Mutating an antibody Fv against the nucleoid-associated protein B8063_04095

The starting design was an antibody Fv, the paired variable domains of a heavy chain (HC) and a light chain (LC), modelled against the nucleoid-associated protein B8063_04095. It sat with its HC loops across a helical surface and a neighboring glycine-rich loop of the target, while the LC made only a small contact. All structures and binding effects described here were computed, and none was measured.

Target sequence, which may be one domain of the protein: MTDFSKILDKAKELEAKMKESQEKIKQIEVVGSSGGDAIKVTLNGDGEMTNIEIGDEILKEEKGIIQDLITAAHNNAKSQLKSKTSEEISKATGGFGIPGFKWPL

Starting design: VH: QLQLQESGPGLVKPSETLTLTCTVSGGSSKSRIYIWVWIRQPPGKGLEWIGHILGRYHTHYNPSLKSRVTVSVDTSKNQFSLKLNSVAATDTALYYCARAPAVDNGYAIDIWGQGTLVTVSS VL: QSALTQPASVSGSPGQSITISCTGTSSDVGDLNYVSWYQQHPGKAPELMIYKVSERPSGVSDRFSGSKSGNTASLTISGLQAEDEADYYCSSSAKDNTEVFGGGTKLTVL

In silico complex, binder last:
């Protein structure tokens, strides 16, 4: 019975850590950039794009270049978010991570 | 596959303007956007970033050279160029043109020309 | 004066591991999230070995690895070989969207 009670306590502790990690993930904000700092894209912890900054000089370039740089900045921010999210999940699971494993977001 | 070739004068007199051209040839690329770069290396010394261009207008330059340097692109010739005004003996160097992808902001200079030596001498 | 400081030289024996450091000496260099490393043999153009701190381009041996801690980036070469004898440069972006090279490190294989 003592060993069974310790298993239940560990399960509750893990659940609390996972909830804490989910709250930390909601507070994440990442900024991706492309062309140096020509374009910056901001994503929140839910993966929503909340801002795009476009430098005045890059606005002189052709539309296709601007569109491609926005796409690149977004993908850069998404990669950062994925990395930060994986780090937070790894902390909650005690460092037990499988390469390529994706937590449901 | 993709190759960069520097061309221009090997000898330039002090106070004159150095103009170098880099011709882009060959290869195919998965990336759609590149930064075109100029770097130099004085004999026996380290690498010095001169400046770069993305597109036709988006440029940045080494602050120590900014008043004298211009980088430009000629898309019809697949070329980009370096213009360095008012050269002095301290501008004697091996000049490289180079390429970096713009897509991930890592500034990985992944393709280099072979370099061209420019001597500033009377 | 470069905002990135490298040792002038390092040496090691074949089979050993060596590490070359690259330290930011100006707040303008930031936190070194985009450090690249280049190898240059005598008379040759530099070749990209590492980018984005720890990424290897295709064709670069996994004996080369990169890391950072604080304002210092490191290039580590394991299983040192004679052909690794070269000059090594780090680079990073500055806040004004300019690039900076370190002063270079000569690696000697004894």
């Amino acid at each position: 019975m003592t060993d069974f009670s310790k298993i239940l306590d560990k399960a509750k502790e893990l659940e609390a850590k996972m909830k804490e990690s989910q709250e930390k993930i909601k507070q994440i904000e990442v900024v991706g950039s492309s062309g140096g700092d020509a374009i910056k894209v901001t994503l929140n912890g839910d993966g929503e794009m909340t801002n795009i900054e476009i430098g005045d000089e890059i606005l002189k370039e052709e539309k296709g270049i601007i569109q491609d740089l926005i796409t690149a900045a977004h993908n850069n921010a998404k990669s950062q978010l994925k990395s930060k999210t994986s780090e937070e999940i790894s902390k909650a699971t005690g460092g037990f991570g499988i390469p390529g494993f994706k937590w449901p977001l | 596959q993709l190759q960069l070739q520097e061309s221009g004068p090997g000898l330039v007199k002090p106070s004159e303007t150095l103009t170098l051209t880099c011709t882009v040839s060959g290869g195919s690329s998965k990336s759609r956007i590149y930064i075109w770069v100029w770097i130099r290396q004085p004999p026996g010394k380290g690498l010095e970033w001169i400046g770069h261009i993305l597109g036709r207008y988006h440029t940045h330059y080494n602050p120590s050279l900014k008043s004298r340097v211009t980088v430009s692109v000629d898309t019809s010739k697949n070329q980009f160029s370096l213009k360095l005004n008012s050269v002095a003996a301290t501008d004697t160097a091996l000049y490289y043109c180079a390429r970096a992808p713009a897509v991930d902001n890592g500034y990985a200079i992944d393709i280099w020309g072979q370099g061209t030596l420019v001597t500033v001498s009377s | 004066q470069s905002a990135l400081t490298q040792p002038a030289s390092v040496s090691g024996s074949p089979g050993q591991s060596i590490t070359i450091s690259c330290t930011g000496t100006s707040s303008d260099v930031g936190d070194l999230n985009y450090v690249s490393w280049y190898q240059q043999h005598p008379g040759k153009a530099p070749e990209l070995m590492i980018y984005k701190v720890s990424e290897r381009p295709s064709g670069v041996s996994d004996r080369f690895s990169g890391s950072k801690s604080g304002n210092t980036a490191s290039l580590t070469i394991s299983g040192l070989q004679a052909e690794d004898e070269a000059d090594y440069y780090c680079s990073s972006s500055a806040k004004d969207n300019t690039e900076v090279f370190g002063g270079g490190t000569k690696l000697t294989v004894l």

Residues are numbered sequentially along each chain, not by an antibody scheme. In CDR-H1, HC R32 formed a salt bridge with target D68, and HC I33 rested against target D68 and L69 on the same helix. In CDR-H2, HC L54 touched target G35 and L69, HC Y57 lay against target K60 and E61, and HC H58 met target A38 and I58. The backbone of HC R56, Y57 and H58 hydrogen-bonded to target E61. In CDR-H3, HC A102 made a backbone-to-backbone hydrogen bond with target G35, and HC V103 touched target A72. LC N97, in CDR-L3, reached target D37.

Each candidate was made from the best design so far, called the baseline, and compared with it.

The first candidate carried HC A100S, at a CDR-H3 alanine with no consistent target contact. Predicted affinity rose, and this became the baseline. The serine made no lasting contact either, but the backbone of nearby HC D104 gained hydrogen bonds to the backbone of target G35 and G36. The added hydroxyl may have favored a CDR-H3 shape that lined up with the target's glycine loop.

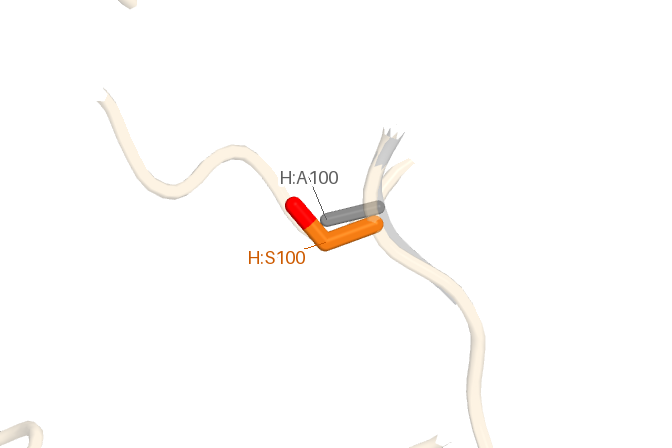
HC A100S is shown with the old side chain in gray and the new one in orange; target residues are blue in close-ups, but none is near enough to appear here. In every panel, a dashed line is a polar contact in that particular model; the text counts only contacts that most of the models share.

HC I35F put an aromatic ring in place of a CDR-H1 isoleucine that did not reliably reach the target. The predicted effect was positive, and the mutation joined HC A100S in the baseline. The phenylalanine settled against target G35, although HC D104 lost its hydrogen bond to that residue. Glycine has no side chain to cover its backbone, so a broad, flat ring probably found a surface that the shorter isoleucine had missed.

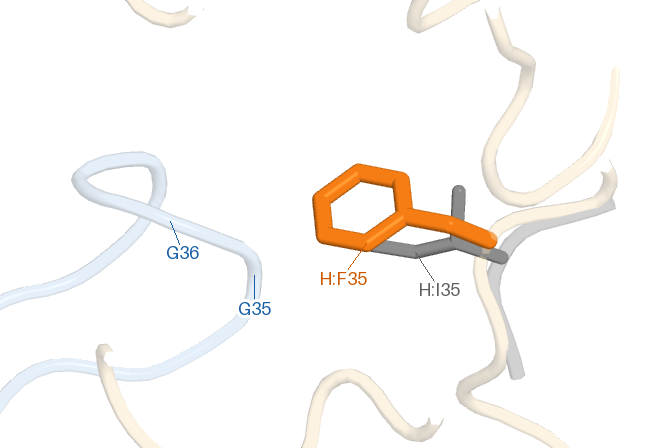
HC I35F is shown with target G35 and G36.

HC L54K introduced a positive charge where leucine had been lying against target L69. Predicted affinity fell sharply, and the leucine stayed. The variant could not be placed on the target with confidence, so its contacts are unknown. A plausible cause is the cost of pulling a charged amine out of water and into a largely nonpolar patch.

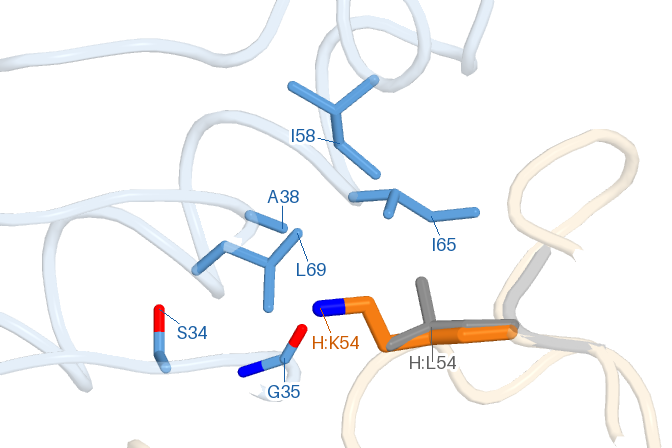
HC L54K is laid onto the earlier design's pose, with target S34, G35, A38, I58, I65 and L69.

LC N97K replaced an asparagine that both touched target D37 and hydrogen-bonded to it. Predicted affinity was about the same, and the baseline stood. The lysine still lay against the aspartate, but without the hydrogen bond and without forming a salt bridge. Placing opposite charges side by side was not enough here, perhaps because water competed for both.

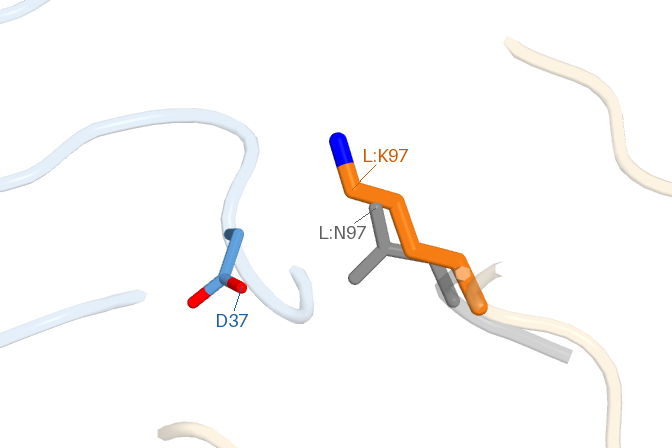
LC N97K is shown beside target D37.

In CDR-H2, HC Y57R exchanged the tyrosine that covered target K60 and E61 for arginine. The predicted effect was negative, so the mutation was dropped. The backbone hydrogen bond to target E61 survived, but the packing against both residues was gone. The ring had probably offered a firm surface for the hydrocarbon portions of these charged side chains, whereas arginine is flexible and may also have been repelled by target K60.

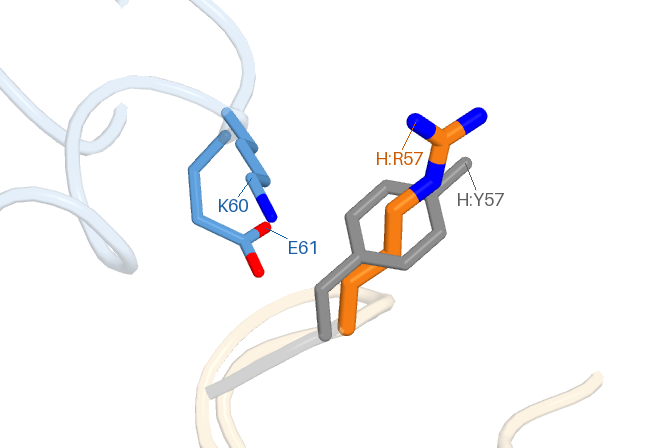
HC Y57R is shown with target K60 and E61.

One position earlier, HC R56L changed an arginine whose contact was a backbone hydrogen bond to target E61. The predicted effect was neutral, and the baseline kept its arginine. Leucine made the same bond, while LC N97 lost its packing against target D37. Because HC position 56 engaged the target through its main chain, the side chain apparently mattered little.

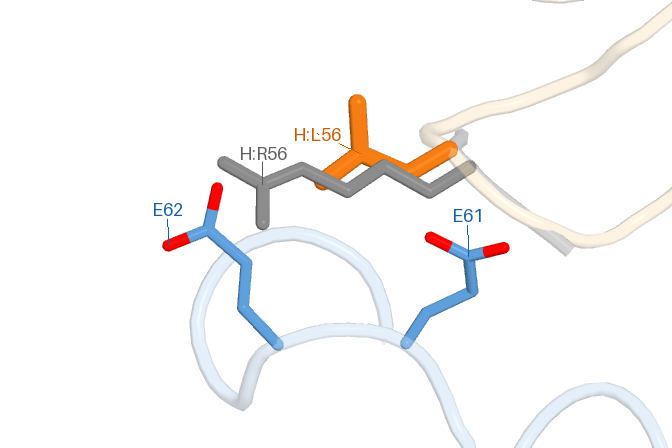
HC R56L appears alongside target E61 and E62.

HC I33A shortened the CDR-H1 side chain that rested on target D68 and L69. Predicted affinity hardly moved, and the mutation was not carried forward. The alanine still touched target L69, and its backbone hydrogen-bonded to target D68. Elsewhere, HC L54 came against target G35, HC V103 met target A72, and HC H58 gained a hydrogen bond to target D37, while target E61 lost its packing with HC Y57 and its bond to the HC H58 backbone. The interface seems to have shifted so that gains and losses roughly cancelled.

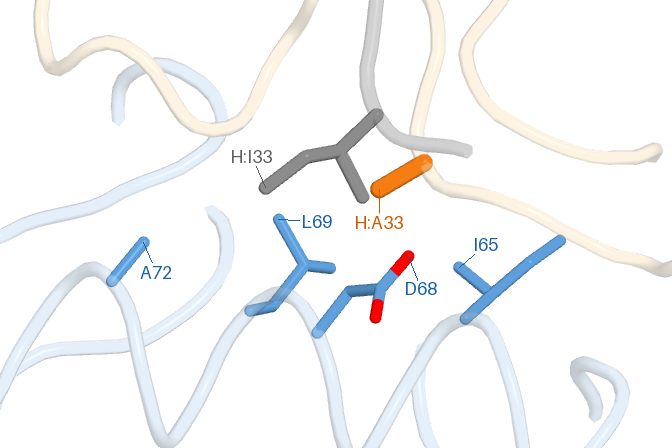
HC I33A is shown with target I65, D68, L69 and A72.

HC Y57H returned to the tyrosine over target K60 and E61, this time substituting histidine. There was no clear change in predicted affinity, and the tyrosine was retained. Histidine preserved the packing on both residues as well as the backbone hydrogen bond to target E61. Set beside the arginine result, this suggests that the useful feature was a flat aromatic ring, with the tyrosine hydroxyl dispensable.

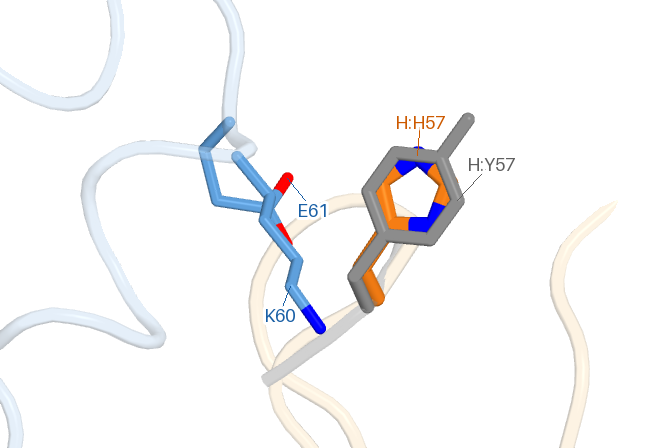
HC Y57H is shown with target K60 and E61.

HC P101N replaced a CDR-H3 proline that had no persistent contact with the target. Predicted affinity stayed level, leaving the baseline as it was. The asparagine did not engage the target either, though HC Y107 came to rest on target G36. Removing a proline frees the backbone, and the added flexibility may have offset any benefit from that contact.

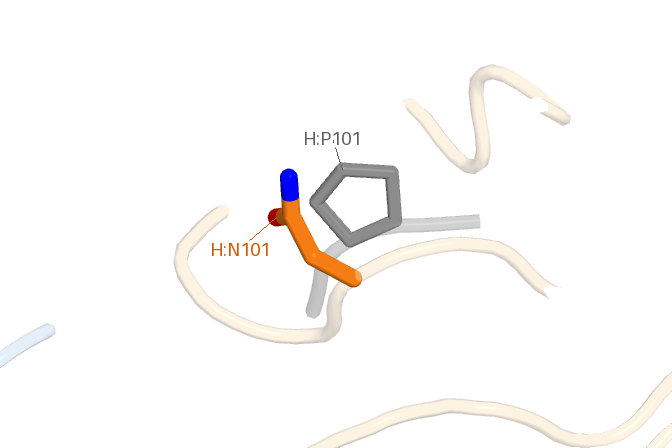
HC P101N is shown with no target residue close enough to draw.

LC N97T put threonine in place of the asparagine that touched and hydrogen-bonded to target D37. This candidate had a neutral predicted effect and was set aside. Like lysine before it, threonine kept the packing and gave up the hydrogen bond. With such different side chains tolerated, that bond probably contributed little.

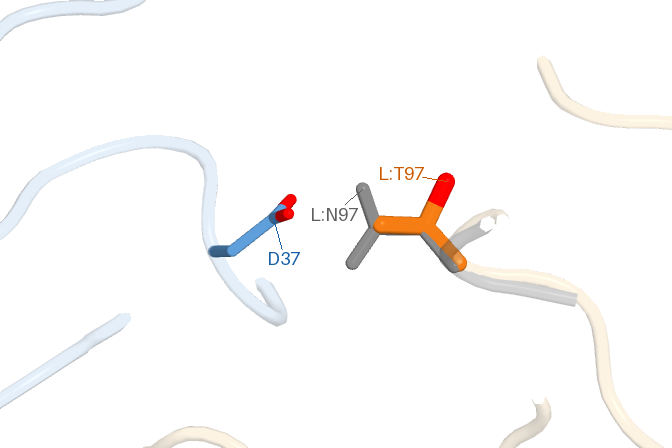
LC N97T is shown beside target D37.

HC N105S trimmed a CDR-H3 asparagine that leaned on target S33, in the strand leading into the glycine loop. Predicted affinity was essentially unchanged, and the asparagine remained. The serine only grazed target S33 and G36, which suggests that close packing at this position was a minor part of the interface.

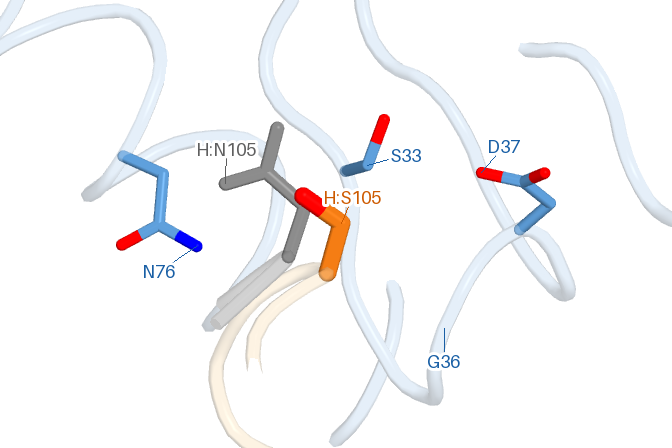
HC N105S is shown with target S33, G36, D37 and N76.

HC T59V swapped a hydroxyl for a methyl group on a CDR-H2 residue that just brushed target E57. The predicted effect was negligible, and the baseline did not change. Valine had no regular target contact. It is nearly the same shape as threonine, and there was probably little interaction to lose.

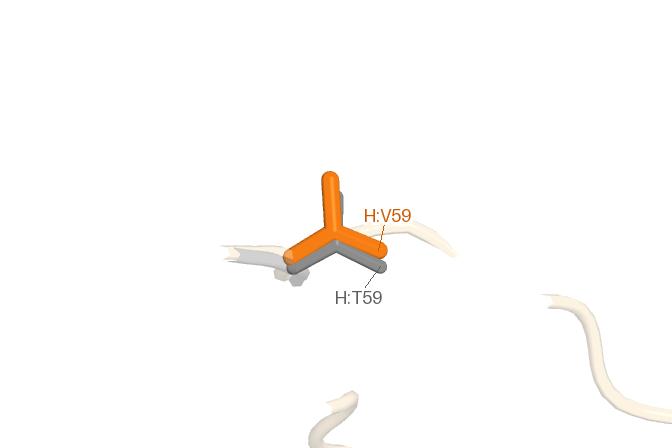
HC T59V is shown with no target residue within drawing range.

HC H58Y enlarged the ring that sat against target A38 and I58, at a position whose backbone bonded to target E61. Predicted affinity rose, and the baseline became HC I35F/H58Y/A100S. The tyrosine kept those contacts and extended to target E57, although LC N97 lost its packing on target D37. The larger ring likely covered more of the surface where the target's strand and helix meet, without disturbing the backbone bond.

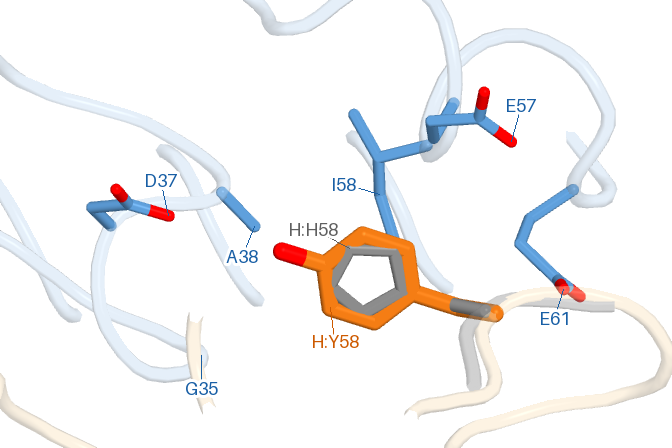
HC H58Y is shown with target G35, D37, A38, E57, I58 and E61.

HC A102Y placed a tyrosine in CDR-H3, where alanine had formed a backbone-to-backbone hydrogen bond with target G35. The predicted effect was strongly negative, and the alanine was kept. The tyrosine did find target L69 and A72, and new hydrogen bonds ran from HC Y58 to the backbone of target G35 and A38 and from HC H60 to target E57. However, the mutated residue's own bond to target G35 disappeared, as did the backbone bond from HC D104 to target G36 and the packing of HC N105 on target S33 and G36. The bulky ring probably levered CDR-H3 away from the glycine loop, a loss that the new contacts could not repay.

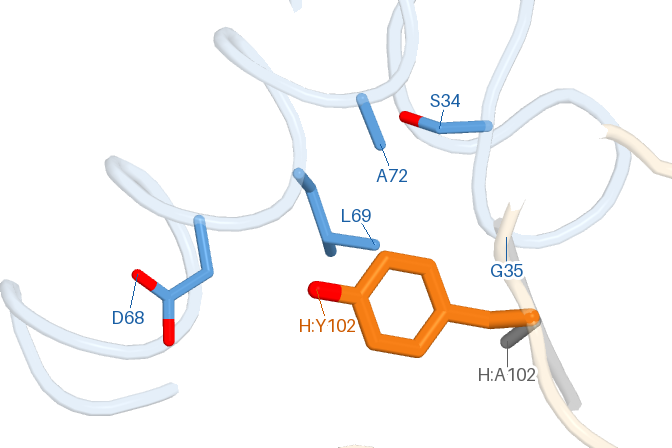
HC A102Y is shown with target S34, G35, D68, L69 and A72.

HC N105S was then tried on the baseline containing HC H58Y, where the asparagine touched both target S33 and G36. Predicted affinity again held steady, and the mutation was left out. This time the serine hydrogen-bonded to target S33, apparently an even trade for the lost packing.

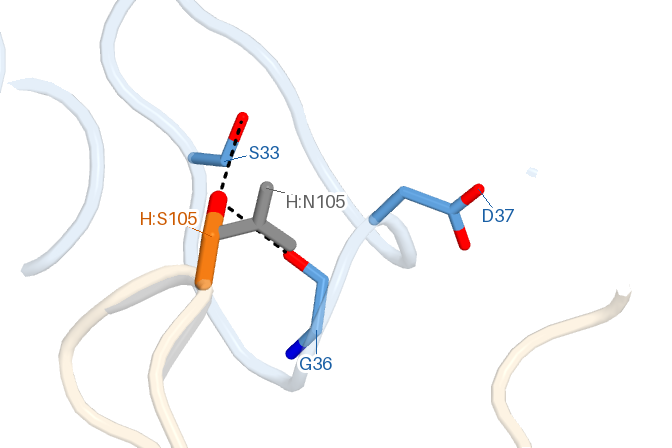
HC N105S is shown with target S33, G36 and D37.

HC R32G removed the CDR-H1 side chain that lay along target G64 and I65 and formed the salt bridge with target D68. Predicted affinity neither rose nor fell appreciably, so the arginine stayed. Glycine made no stable contact in its place, and the contacts do not explain why so little changed. One possibility is that the salt bridge only just paid for ordering a long side chain and stripping water from its charge.

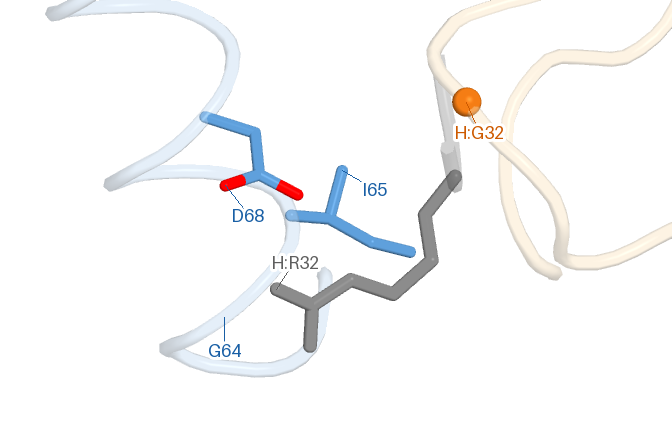
HC R32G is shown with target G64, I65 and D68.

HC L54I replaced the leucine against target L69 with its isomer. Predicted affinity fell, and the baseline kept leucine. The isoleucine no longer packed against target L69 and made only glancing contact with target G35, E61 and I65. Isoleucine is similarly hydrophobic but branches closer to the backbone, so this site appears to depend on shape as well as nonpolar character.

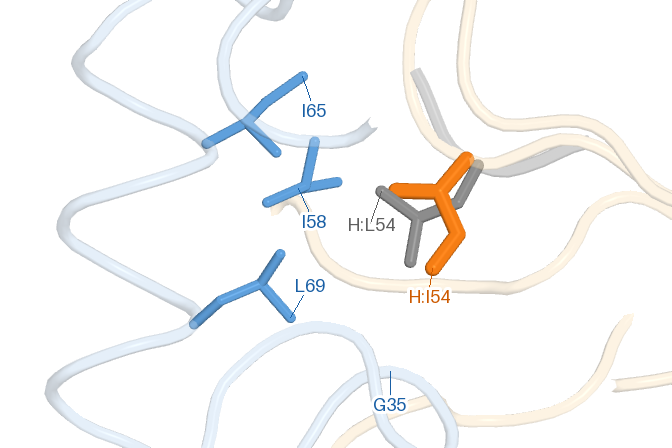
HC L54I is shown with target G35, I58, I65 and L69.

HC L54K was also tried with HC H58Y in place, on a baseline whose leucine still touched target L69. The result was a large fall in predicted affinity, and the mutation was discarded. As before, no reliable bound arrangement emerged. Lysine presumably lost the leucine's fit, as isoleucine had, and added the penalty of burying a charge.

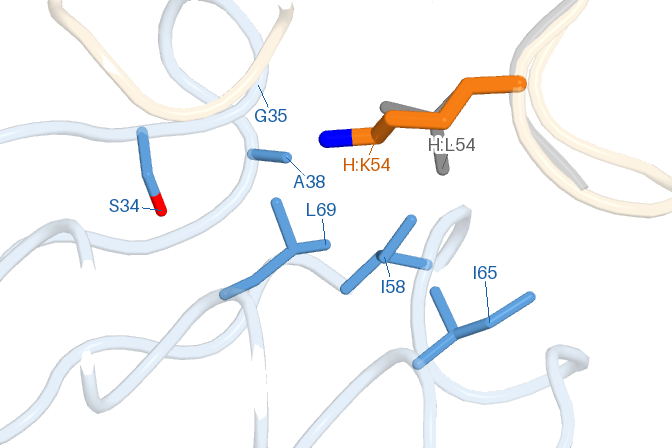
HC L54K is overlaid on the earlier design's pose, with target S34, G35, A38, I58, I65 and L69.

The best design overall was HC I35F/H58Y/A100S, with the LC unchanged. Its predicted affinity was far higher than that of the start, and its interface was modelled with moderate confidence.

Final design: VH: QLQLQESGPGLVKPSETLTLTCTVSGGSSKSRIYFWVWIRQPPGKGLEWIGHILGRYYTHYNPSLKSRVTVSVDTSKNQFSLKLNSVAATDTALYYCARSPAVDNGYAIDIWGQGTLVTVSS VL: QSALTQPASVSGSPGQSITISCTGTSSDVGDLNYVSWYQQHPGKAPELMIYKVSERPSGVSDRFSGSKSGNTASLTISGLQAEDEADYYCSSSAKDNTEVFGGGTKLTVL

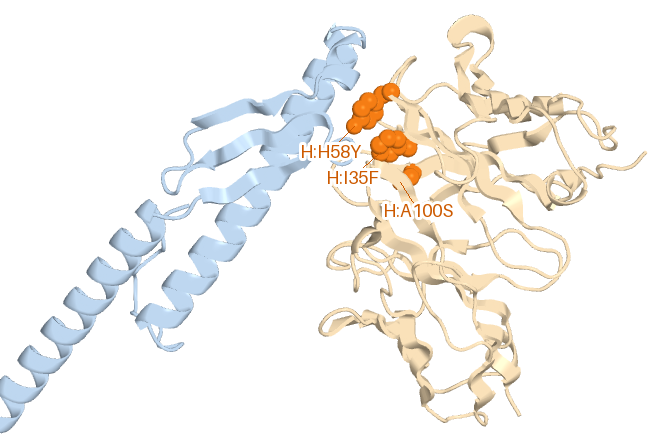
The whole final complex is shown with the target in pale blue, the binder in pale orange and the side chains of HC I35F/H58Y/A100S as orange spheres.

Taken together, the predictions favored a binder that held both the target's glycine loop and the helical surface beside it. At the loop, that meant phenylalanine at HC 35 against target G35, serine at HC 100 as a likely indirect support, and a small residue at HC 102, so that the backbone of HC A102 and D104 could pair with target G35 and G36. In CDR-H2, it meant leucine at HC 54 against target L69, an aromatic ring at HC 57 over target K60 and E61, and tyrosine at HC 58 across target A38, E57 and I58, with the backbone of HC 56 to 58 bonded to target E61.

HC positions 32, 33, 56, 59, 101 and 105 and LC position 97 each tolerated the single mutations tried, without a predicted gain. The changes to avoid, according to the predictions, were a positive charge or altered branching at HC 54, arginine in place of the ring at HC 57, and bulk at HC 102.